# Side chains at the interface of a minibinder and the EcoprrI specificity protein

The target is the specificity protein of the type I restriction enzyme EcoprrI, from Gammaproteobacteria.

Target sequence: MSQLSYMEKLLDGVEVEWKALKDVLVRTKGTKITAGQMKTIHKDGAPLKIFAGGKTVAFVDFEDIPEKDVNREPSIIVKSRGFIEFEYYEKPFSHKNEMWSYHSDDDAIHIKFVYHFLKLNEPAFFKTVVA

Starting minibinder: MTVREFLESLLREMREINRRVLRGKAEEYRRAGKDPRKAVLTPEEALAFIPGVDKVPKELMEEMLRVLEEMLRE

The two are predicted to dock like this:
């Protein structure tokens, strides 16, 4: 009772503000890479994760990807091939150019919170490029 | 209301608000001579609850994140 009452009191002070993701998050693009190149440069245990469509991934060394294409912030990754799917990732990464990602400067609480809301409402997002 | 009930109500409101955004986009398509049935909501256009760290106590944010993680596992 007392713990729930305490949290319920804190809720009374919350101002709910609805914002567009484009107005609060930084969009980043990935890197130009093919599935064949990913297969060729993949090394078990390498530190940099590369996301592609579906469940395809590779692990590579940082020198395998142009430095400008490496994302180092906790991010929401958008997989938009055929349908919209959100993934959350905190370690260094990149992805194919068909995908994009979002991050924030005040990141662990805000971006992870946004990820959960997007993920729980994932069915609300429709295909954008395929009929 | 519990933290979970609060979050569930926000998720329902998010869906309702974003339906209104989509309807607005469909109307823009109609005015531009495009098929309004092809309007879709992109992630960039979605409205979400974005609490400011200075407006939500840290203890409450941590509890909200814990509850959201539980909801995702269900």
């Amino acid at each position: 009772m007392s713990q729930l009452s305490y949290m319920e009191k804190l809720l009374d002070g919350v101002e709910v503000e609805w914002k567009a993701l484009k107005d609060v998050l930084v969009r980043t693009k990935g890197t130009k890479i093919t599935a064949g190149q990913m297969k060729t440069i993949h090394k078990d245990g390498a530190p940099l994760k590369i996301f592609a469509g579906g469940k395809t991934v590779a692990f590579v060394d940082f020198e395998d990807i142009p430095e400008k294409d490496v994302n180092r912030e906790p991010s929401i990754i958008v997989k938009s091939r055929g349908f919209i799917e959100f993934e959350y990732y905190e370690k260094p990464f990149s992805h194919k150019n068909e995908m994009w990602s979002y991050h924030s400067d005040d990141d662990a609480i805000h971006i992870k919170f946004v990820y959960h809301f997007l993920k729980l409402n994932e069915p609300a997002f429709f295909k954008t490029v395929v009929a | 209301m519990t933290v979970r009930e609060f979050l569930e109500s926000l998720l329902r409101e998010m869906r309702e608000i974003n339906r209104r955004v989509l309807r607005g986009k469909a109307e823009e398509y109609r005015r531009a001579g495009k098929d309004p049935r092809k309007a879709v909501l992109t992630p960039e256009e979605a409205l979400a609850f974005i609490p400011g760290v200075d407006k939500v106590p840290k203890e409450l944010m941590e509890e909200m994140l814990r509850v959201l993680e539980e909801m995702l596992r269900e």

All structures here are modeled, and every effect on binding is a computed estimate that no experiment has tested.

## The two helices and the start of the strand

Step 1 makes two substitutions in the binder, R15->L and L41->M. R15, on the first helix, hydrogen bonds to target N121 and rests against it, while loop residue L41 grazes target F125 and F126. The pair is predicted to weaken binding greatly, so the starting design remains the running best. The variant cannot be placed reliably on the target, which leaves no new contacts to interpret and no way to divide the blame.

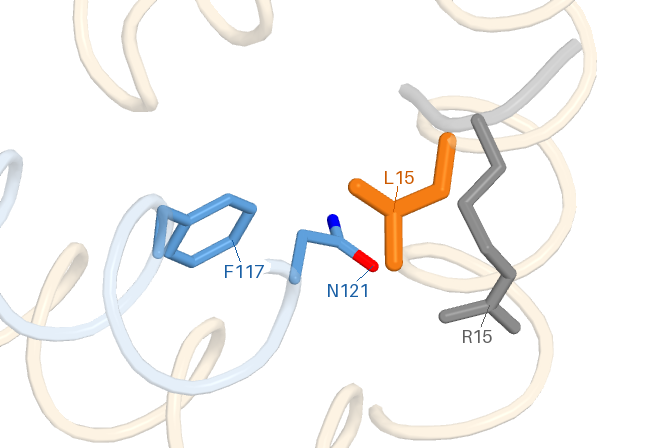
R15->L near target F117 and N121, with the variant laid onto the earlier pose, the old side chain gray, the new one orange and target residues blue. In every panel, a dashed line is a polar contact in that particular model; the description keeps to bonds found in a majority of the models.

Step 2 tries E59->D on the second helix, where the glutamate lies against target Y6 and hydrogen bonds to it. Per the model, this probably leaves recognition intact, and the running best is unchanged. The shorter aspartate keeps the hydrogen bond but gives up the packing, suggesting that the extra methylene contributes little.

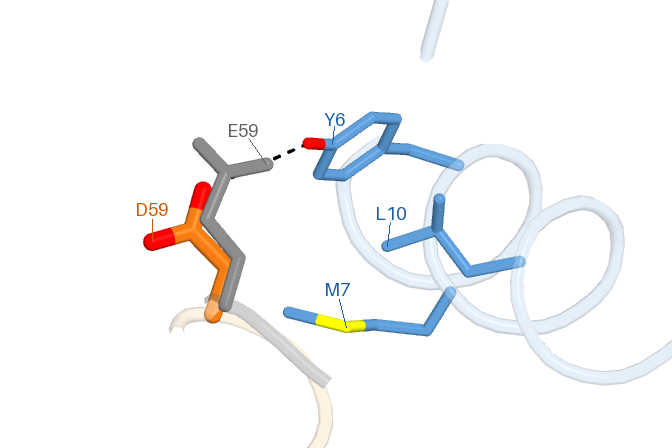
E59->D beside target Y6, M7 and L10.

Step 3 makes L47->Q in the binder's strand, where the leucine touches target K19 and A20. In silico, this should lower affinity sharply, and it is discarded. No dependable bound arrangement emerges, so contacts cannot explain why glutamine suits this position so poorly.

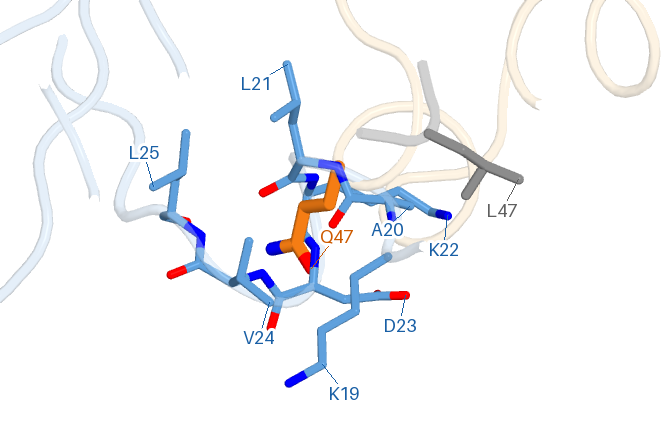
L47->Q laid onto the earlier pose, alongside the target stretch from K19 to L25.

Step 4 combines L11->R, R15->E and L22->K on the first helix. Binder L11 sits against target F117 and L120, R15 bonds to target N121, and L22 has no consistent partner. Predicted binding is essentially unchanged, and none of the three is kept. The new arginine hydrogen bonds to the backbone of target L120, the glutamate hardly reaches target N121, and the lysine meets target T128. Gains may offset losses, and in this combination the bond to target N121 appears dispensable.

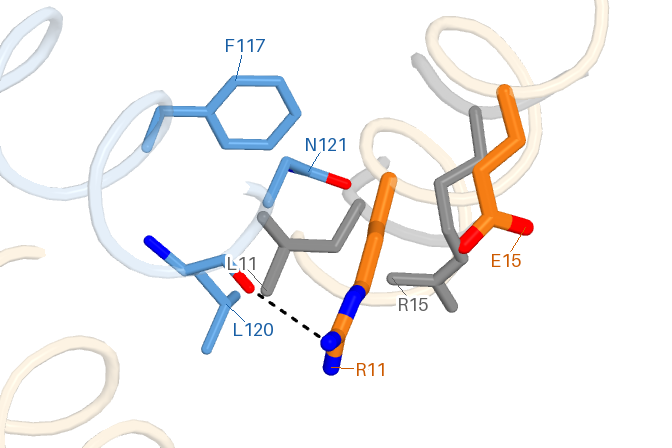
L11->R and R15->E near target F117, L120 and N121.

## The strand and the surface around target W18

Step 5 pairs T2->S with A48->V. Binder T2 only brushes target E8 and L11, while A48 makes a backbone hydrogen bond with target K19. Per the model, the pair probably enhances recognition, and it becomes the running best.

S2 stays as peripheral as the threonine. V48 keeps the backbone bond and adds side-chain contact with target L21 and L118. Valine favors strand geometry and can fill hydrophobic space beyond the reach of alanine's methyl group. It is a plausible source of the gain, although neither substitution is tested alone.

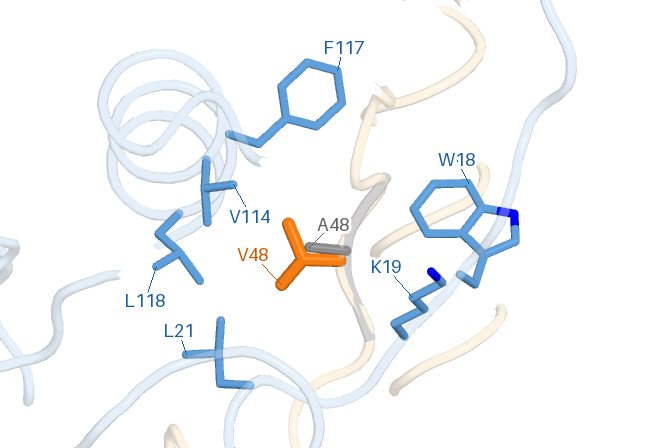
A48->V among target W18, K19, L21, V114, F117 and L118.

Step 6 makes E13->K and I17->V. Both original residues lean on target W18, and E13 also hydrogen bonds to it. In silico, these substitutions should lower affinity, so they are dropped. Both new residues still touch the tryptophan, but K13 now bonds to the backbone of target L11, and binder F6 and L10 lose contact with target V16. The cost may lie in this rearranged hydrophobic packing.

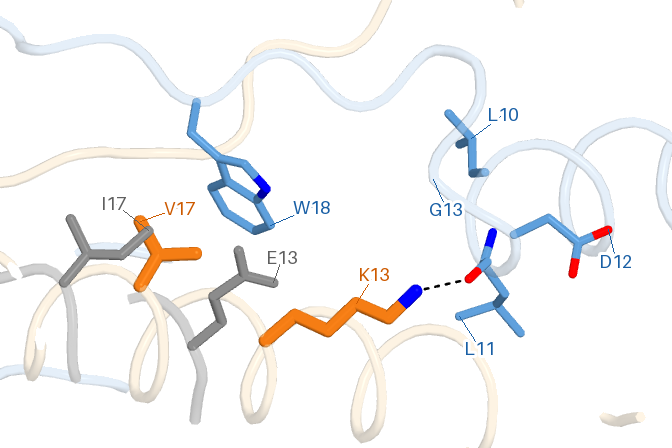
E13->K and I17->V with target W18 and the target segment from L10 to G13.

Step 7 brings together E13->R, L47->N and G52->N. E13 has its bond and packing with target W18, L47 lies along target W18, K19 and A20, and G52 skims target A108. The trio is predicted to strengthen binding, and all three enter the running best.

R13 rests on target W18 without the hydrogen bond, N47 touches only target K19, and N52 remains marginal. Nearby, binder E44 gains a backbone bond with target L21. Arginine's flat, charged group can sit favorably against an aromatic ring, which may help, but the credit cannot be separated. Asparagine is accepted where glutamine was not, though in a different background, so similar side chains deserve separate tests.

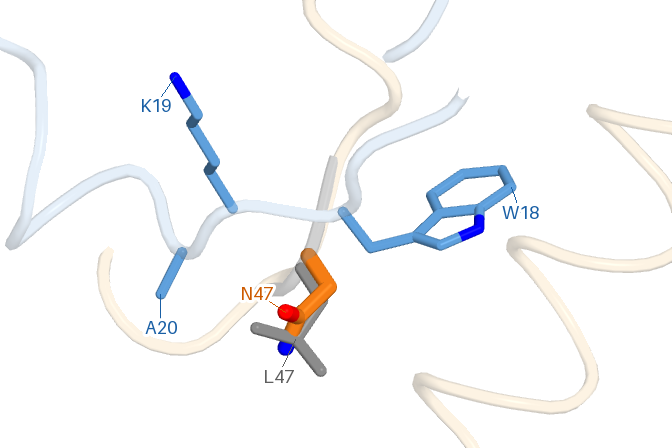
L47->N next to target W18, K19 and A20.

## The loops and the hydrophobic face of the first helix

Step 8 tries R37->D and A46->G in the loop before the strand. R37 is at the fringe of target T128, while A46 bonds through its backbone to target L21 and touches target F125. Per the model, recognition probably stays about the same, and the running best stands. D37 has no lasting contact. G46 gives up target F125 but bonds to the backbones of both target L21 and K22, perhaps trading packing for closer backbone pairing.

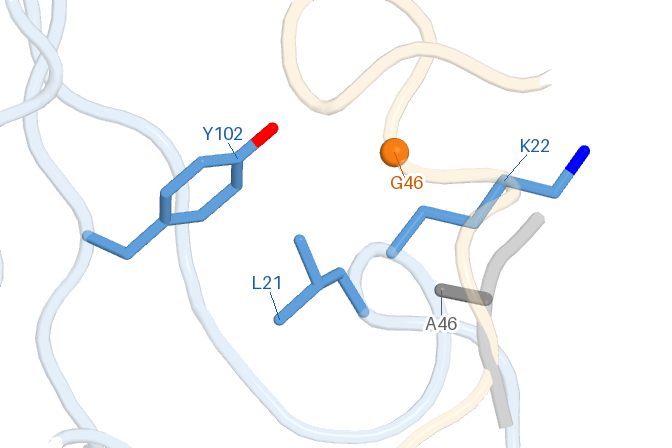
A46->G near target L21, K22 and Y102, with the old binder laid onto the new pose.

Step 9 makes L10->Y in the binder, at a leucine nestled against target V16, W18 and F117. In silico, this should reduce affinity, and the leucine stays. Tyrosine reaches the same residues, but binder F6 loses target V16 and binder F49 loses target V14. The larger ring probably crowds its neighbors, and its hydroxyl may be poorly accommodated in such nonpolar surroundings.

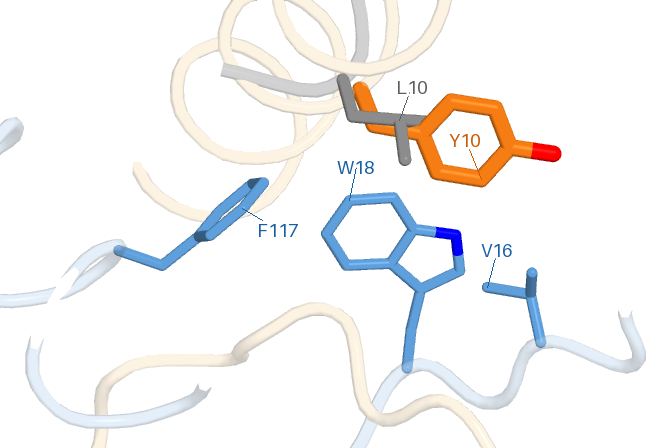
L10->Y against target V16, W18 and F117.

Step 10 combines L11->F, E45->L and F49->W. Binder L11 contacts target F117 and L120, E45 grazes target A20, and F49 spans target V14, V16, W18, F113 and F117. The set is predicted to weaken binding and is not carried forward.

The binder shifts on the target. F11 keeps the leucine's partners and L45 finds target F86, but W49 now lies along target W18, K19 and A20, away from both phenylalanines. The added bulk may not fit the earlier arrangement, though no single substitution can be blamed.

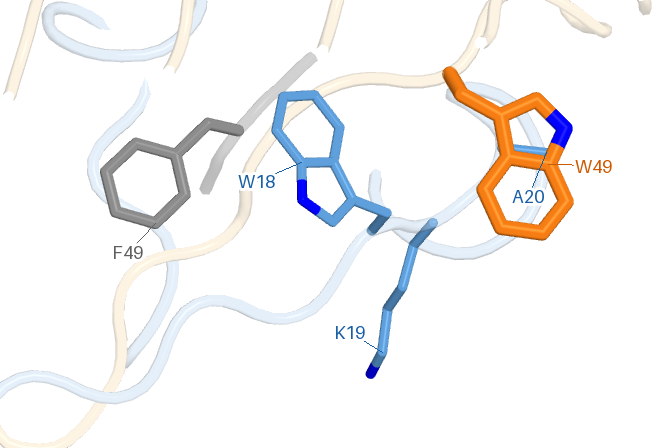
F49->W beside target W18, K19 and A20, with the old binder laid onto the new pose.

Step 11 makes E44->L and V53->H in the loops flanking the strand. E44 forms a salt bridge with target R27, contacts target K22 and Y102, and pairs with the backbone of target L21 and K22. V53 touches target A108 and H110, with a backbone bond to the former. Per the model, the pair probably impairs recognition, so it is set aside. L44 keeps the backbone pairing but loses target R27, while H53 adds a bond to the backbone of target D107. The lost charge pair may outweigh that addition.

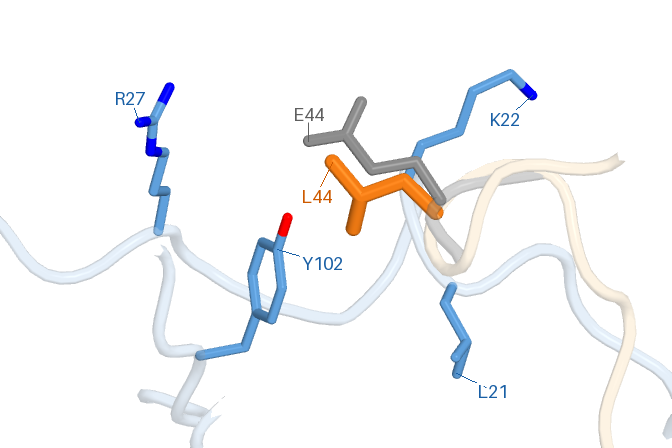
E44->L among target L21, K22, R27 and Y102.

## Backbone pairing along the target's strand

Step 12 tries F49->P, replacing the ring that spans target V14, V16, W18, F113 and F117. In silico, this should raise affinity, and the variant becomes the running best.

P49 lets go of the two valines but retains all three aromatic partners. Elsewhere, binder L7 regains target F113, M14 reaches target L118, and N52 forms a backbone bond with target E15, although backbone bonds from binder E44 and V53 are lost. Proline packs well against aromatic rings and restricts its own backbone, so it may hold this segment in a shape that suits the target.

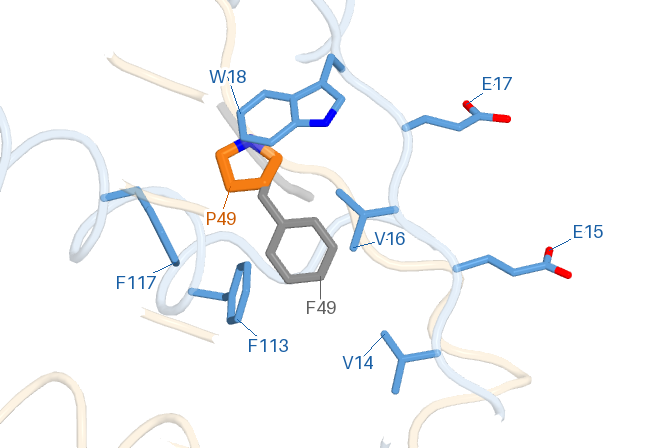
F49->P with target F113, F117 and the target stretch from V14 to W18.

Step 13 combines L7->F, E44->Y and V53->N. L7 touches target F113 and F117, E44 engages target K22, R27 and Y102, and V53 rests on target A108. Predicted binding weakens, and the running best is retained. F7 keeps the same partners. Y44 spreads over target L21, K22, R27 and Y102 and bonds to the backbone of target L25, but cannot form the salt bridge, while N53 loses steady contact. Either loss could contribute.

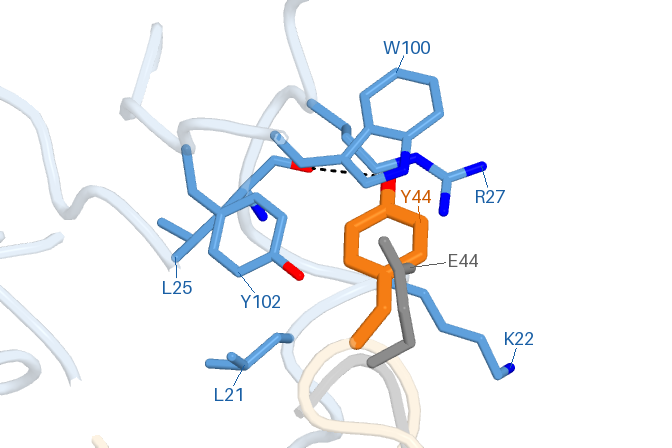
E44->Y surrounded by target L21, K22, L25, R27, W100 and Y102.

Step 14 pairs L11->I with N47->E. Binder L11 lies against target F117 and L120, and N47 against target K19. Per the model, this probably impairs recognition severely, and neither is kept. I11 retains only target F117, while E47 touches target A20 and forms no salt bridge with target K19. Isoleucine's branching may suit the helix less well. Glutamate also has the length of the glutamine in step 3, hinting that longer polar side chains fit badly at position 47.

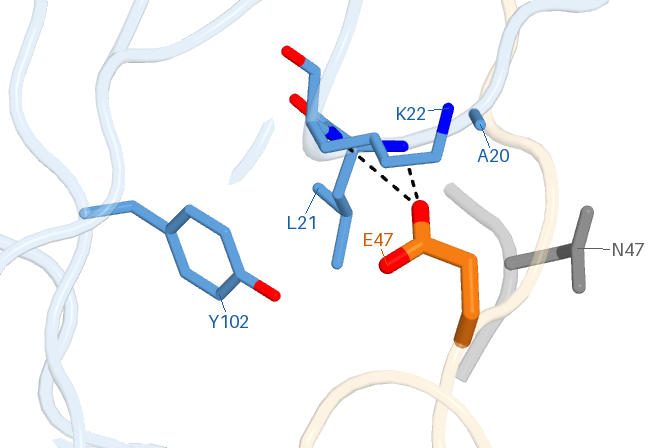
N47->E near target A20, L21, K22 and Y102, with the old binder laid onto the new pose.

## The second helix and the interface prolines

Step 15 makes L72->F near the binder's C terminus, where the leucine meets target K119 and L120. In silico, this should not appreciably alter affinity, so the running best keeps leucine. Phenylalanine has the same partners and no other contacts change, suggesting that this edge has room for either side chain.

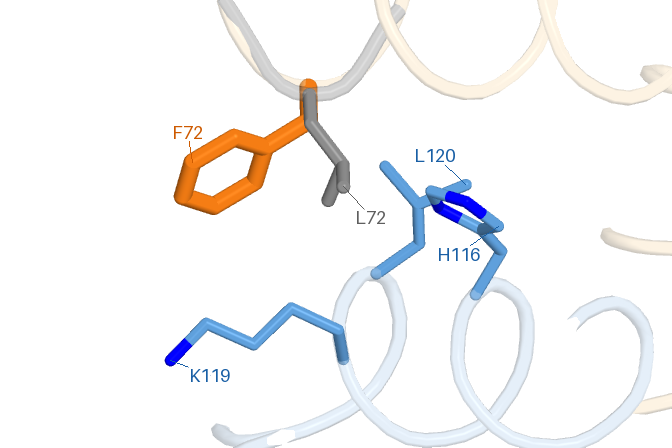
L72->F beside target H116, K119 and L120.

Step 16 replaces three prolines through P43->L, P49->L and P51->R. P43 sits among target I84, F86, W100 and F125, P49 touches target W18, F113 and F117, and P51 touches target F113. The combination is predicted to weaken binding greatly and is discarded.

L43 exchanges target W100 and F125 for target L21 and V78, L49 adds target V16, and R51 forms salt bridges with target E17 and D106. These attractive contacts do not explain the decline. Possible costs are a more flexible backbone and binder M14's lost contact with target L118 and N121.

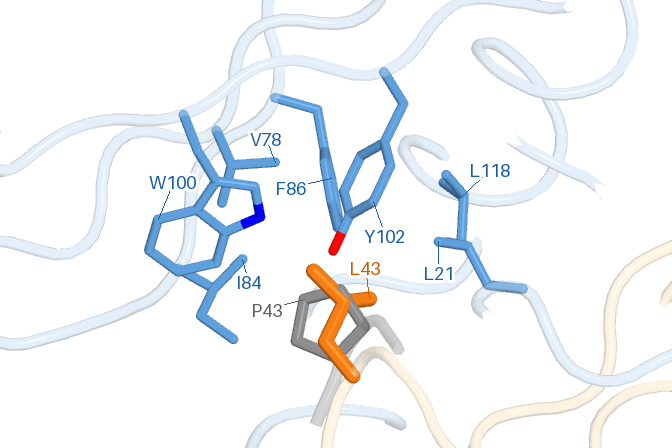
P43->L among target L21, V78, I84, F86, W100, Y102 and L118.

Step 17 combines E44->Y, P49->L and L68->W. E44 holds the salt bridge to target R27, P49 lies on target W18, F113 and F117, and L68 contacts target F113, H116 and F117. Per the model, recognition probably suffers badly, and the running best stays. Y44 again lacks the salt bridge, W68 adds target L120, and both L49 and binder L7 are out of contact with target F113. A loosened aromatic center may contribute. Y44 and L49 have each appeared in another variant with weaker predicted binding, but neither is tested alone.

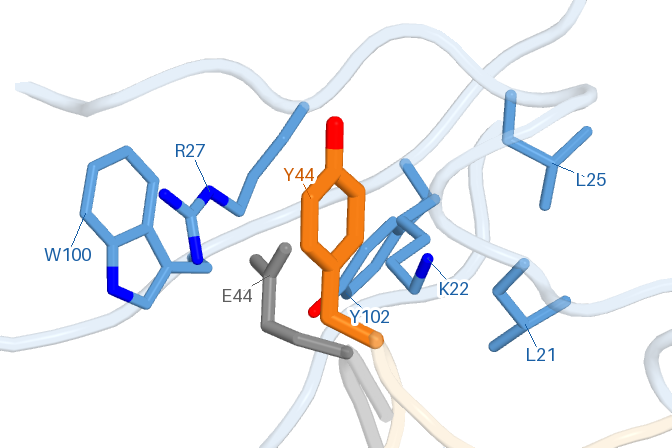
E44->Y with target L21, K22, L25, R27, W100 and Y102.

## The whole interface

The best design overall comes from step 12 and carries T2->S, E13->R, L47->N, A48->V, F49->P and G52->N. It is predicted to bind far better than the starting design, and its interface is modeled with confidence.

Final sequence: MSVREFLESLLRRMREINRRVLRGKAEEYRRAGKDPRKAVLTPEEANVPIPNVDKVPKELMEEMLRVLEEMLRE

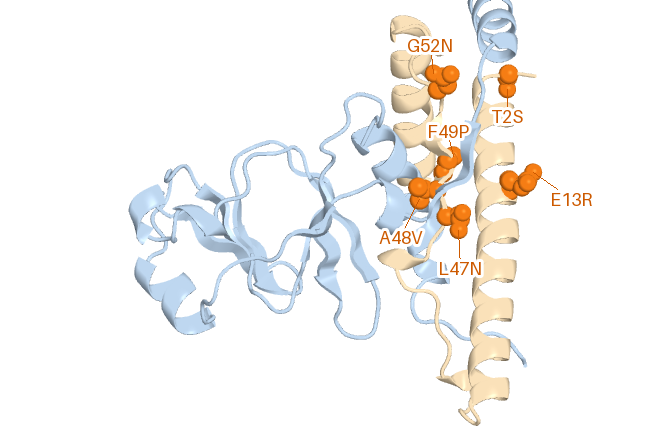
The final complex, with the target pale blue, the binder pale orange and side chains that differ from the start as orange spheres.

The predictions favor a binder that covers target W18, F113 and F117 with moderately sized hydrophobic side chains. Binder L7, L10, L11 and M14 supply these from the first helix, and M61, M64, L65 and L68 from the second, with R13 and I17 also resting on the tryptophan. Along the strand, they favor backbone pairing with target E17, K19 and L21, supported by valine at binder position 48 and proline at 49, the only gain traced to a single substitution. In the preceding loop, they favor keeping P43 in its hydrophobic pocket and glutamate at 44 opposite target R27.

Binder positions 59 and 72 tolerate the conservative changes tried. The predictions argue directly against tyrosine at 10 and glutamine at 47. With less certainty, because the substitutions come in groups, they also discourage glutamate at 47, tryptophan or leucine at 49, removing the charge at 44, and replacing the prolines at 43, 49 and 51 together.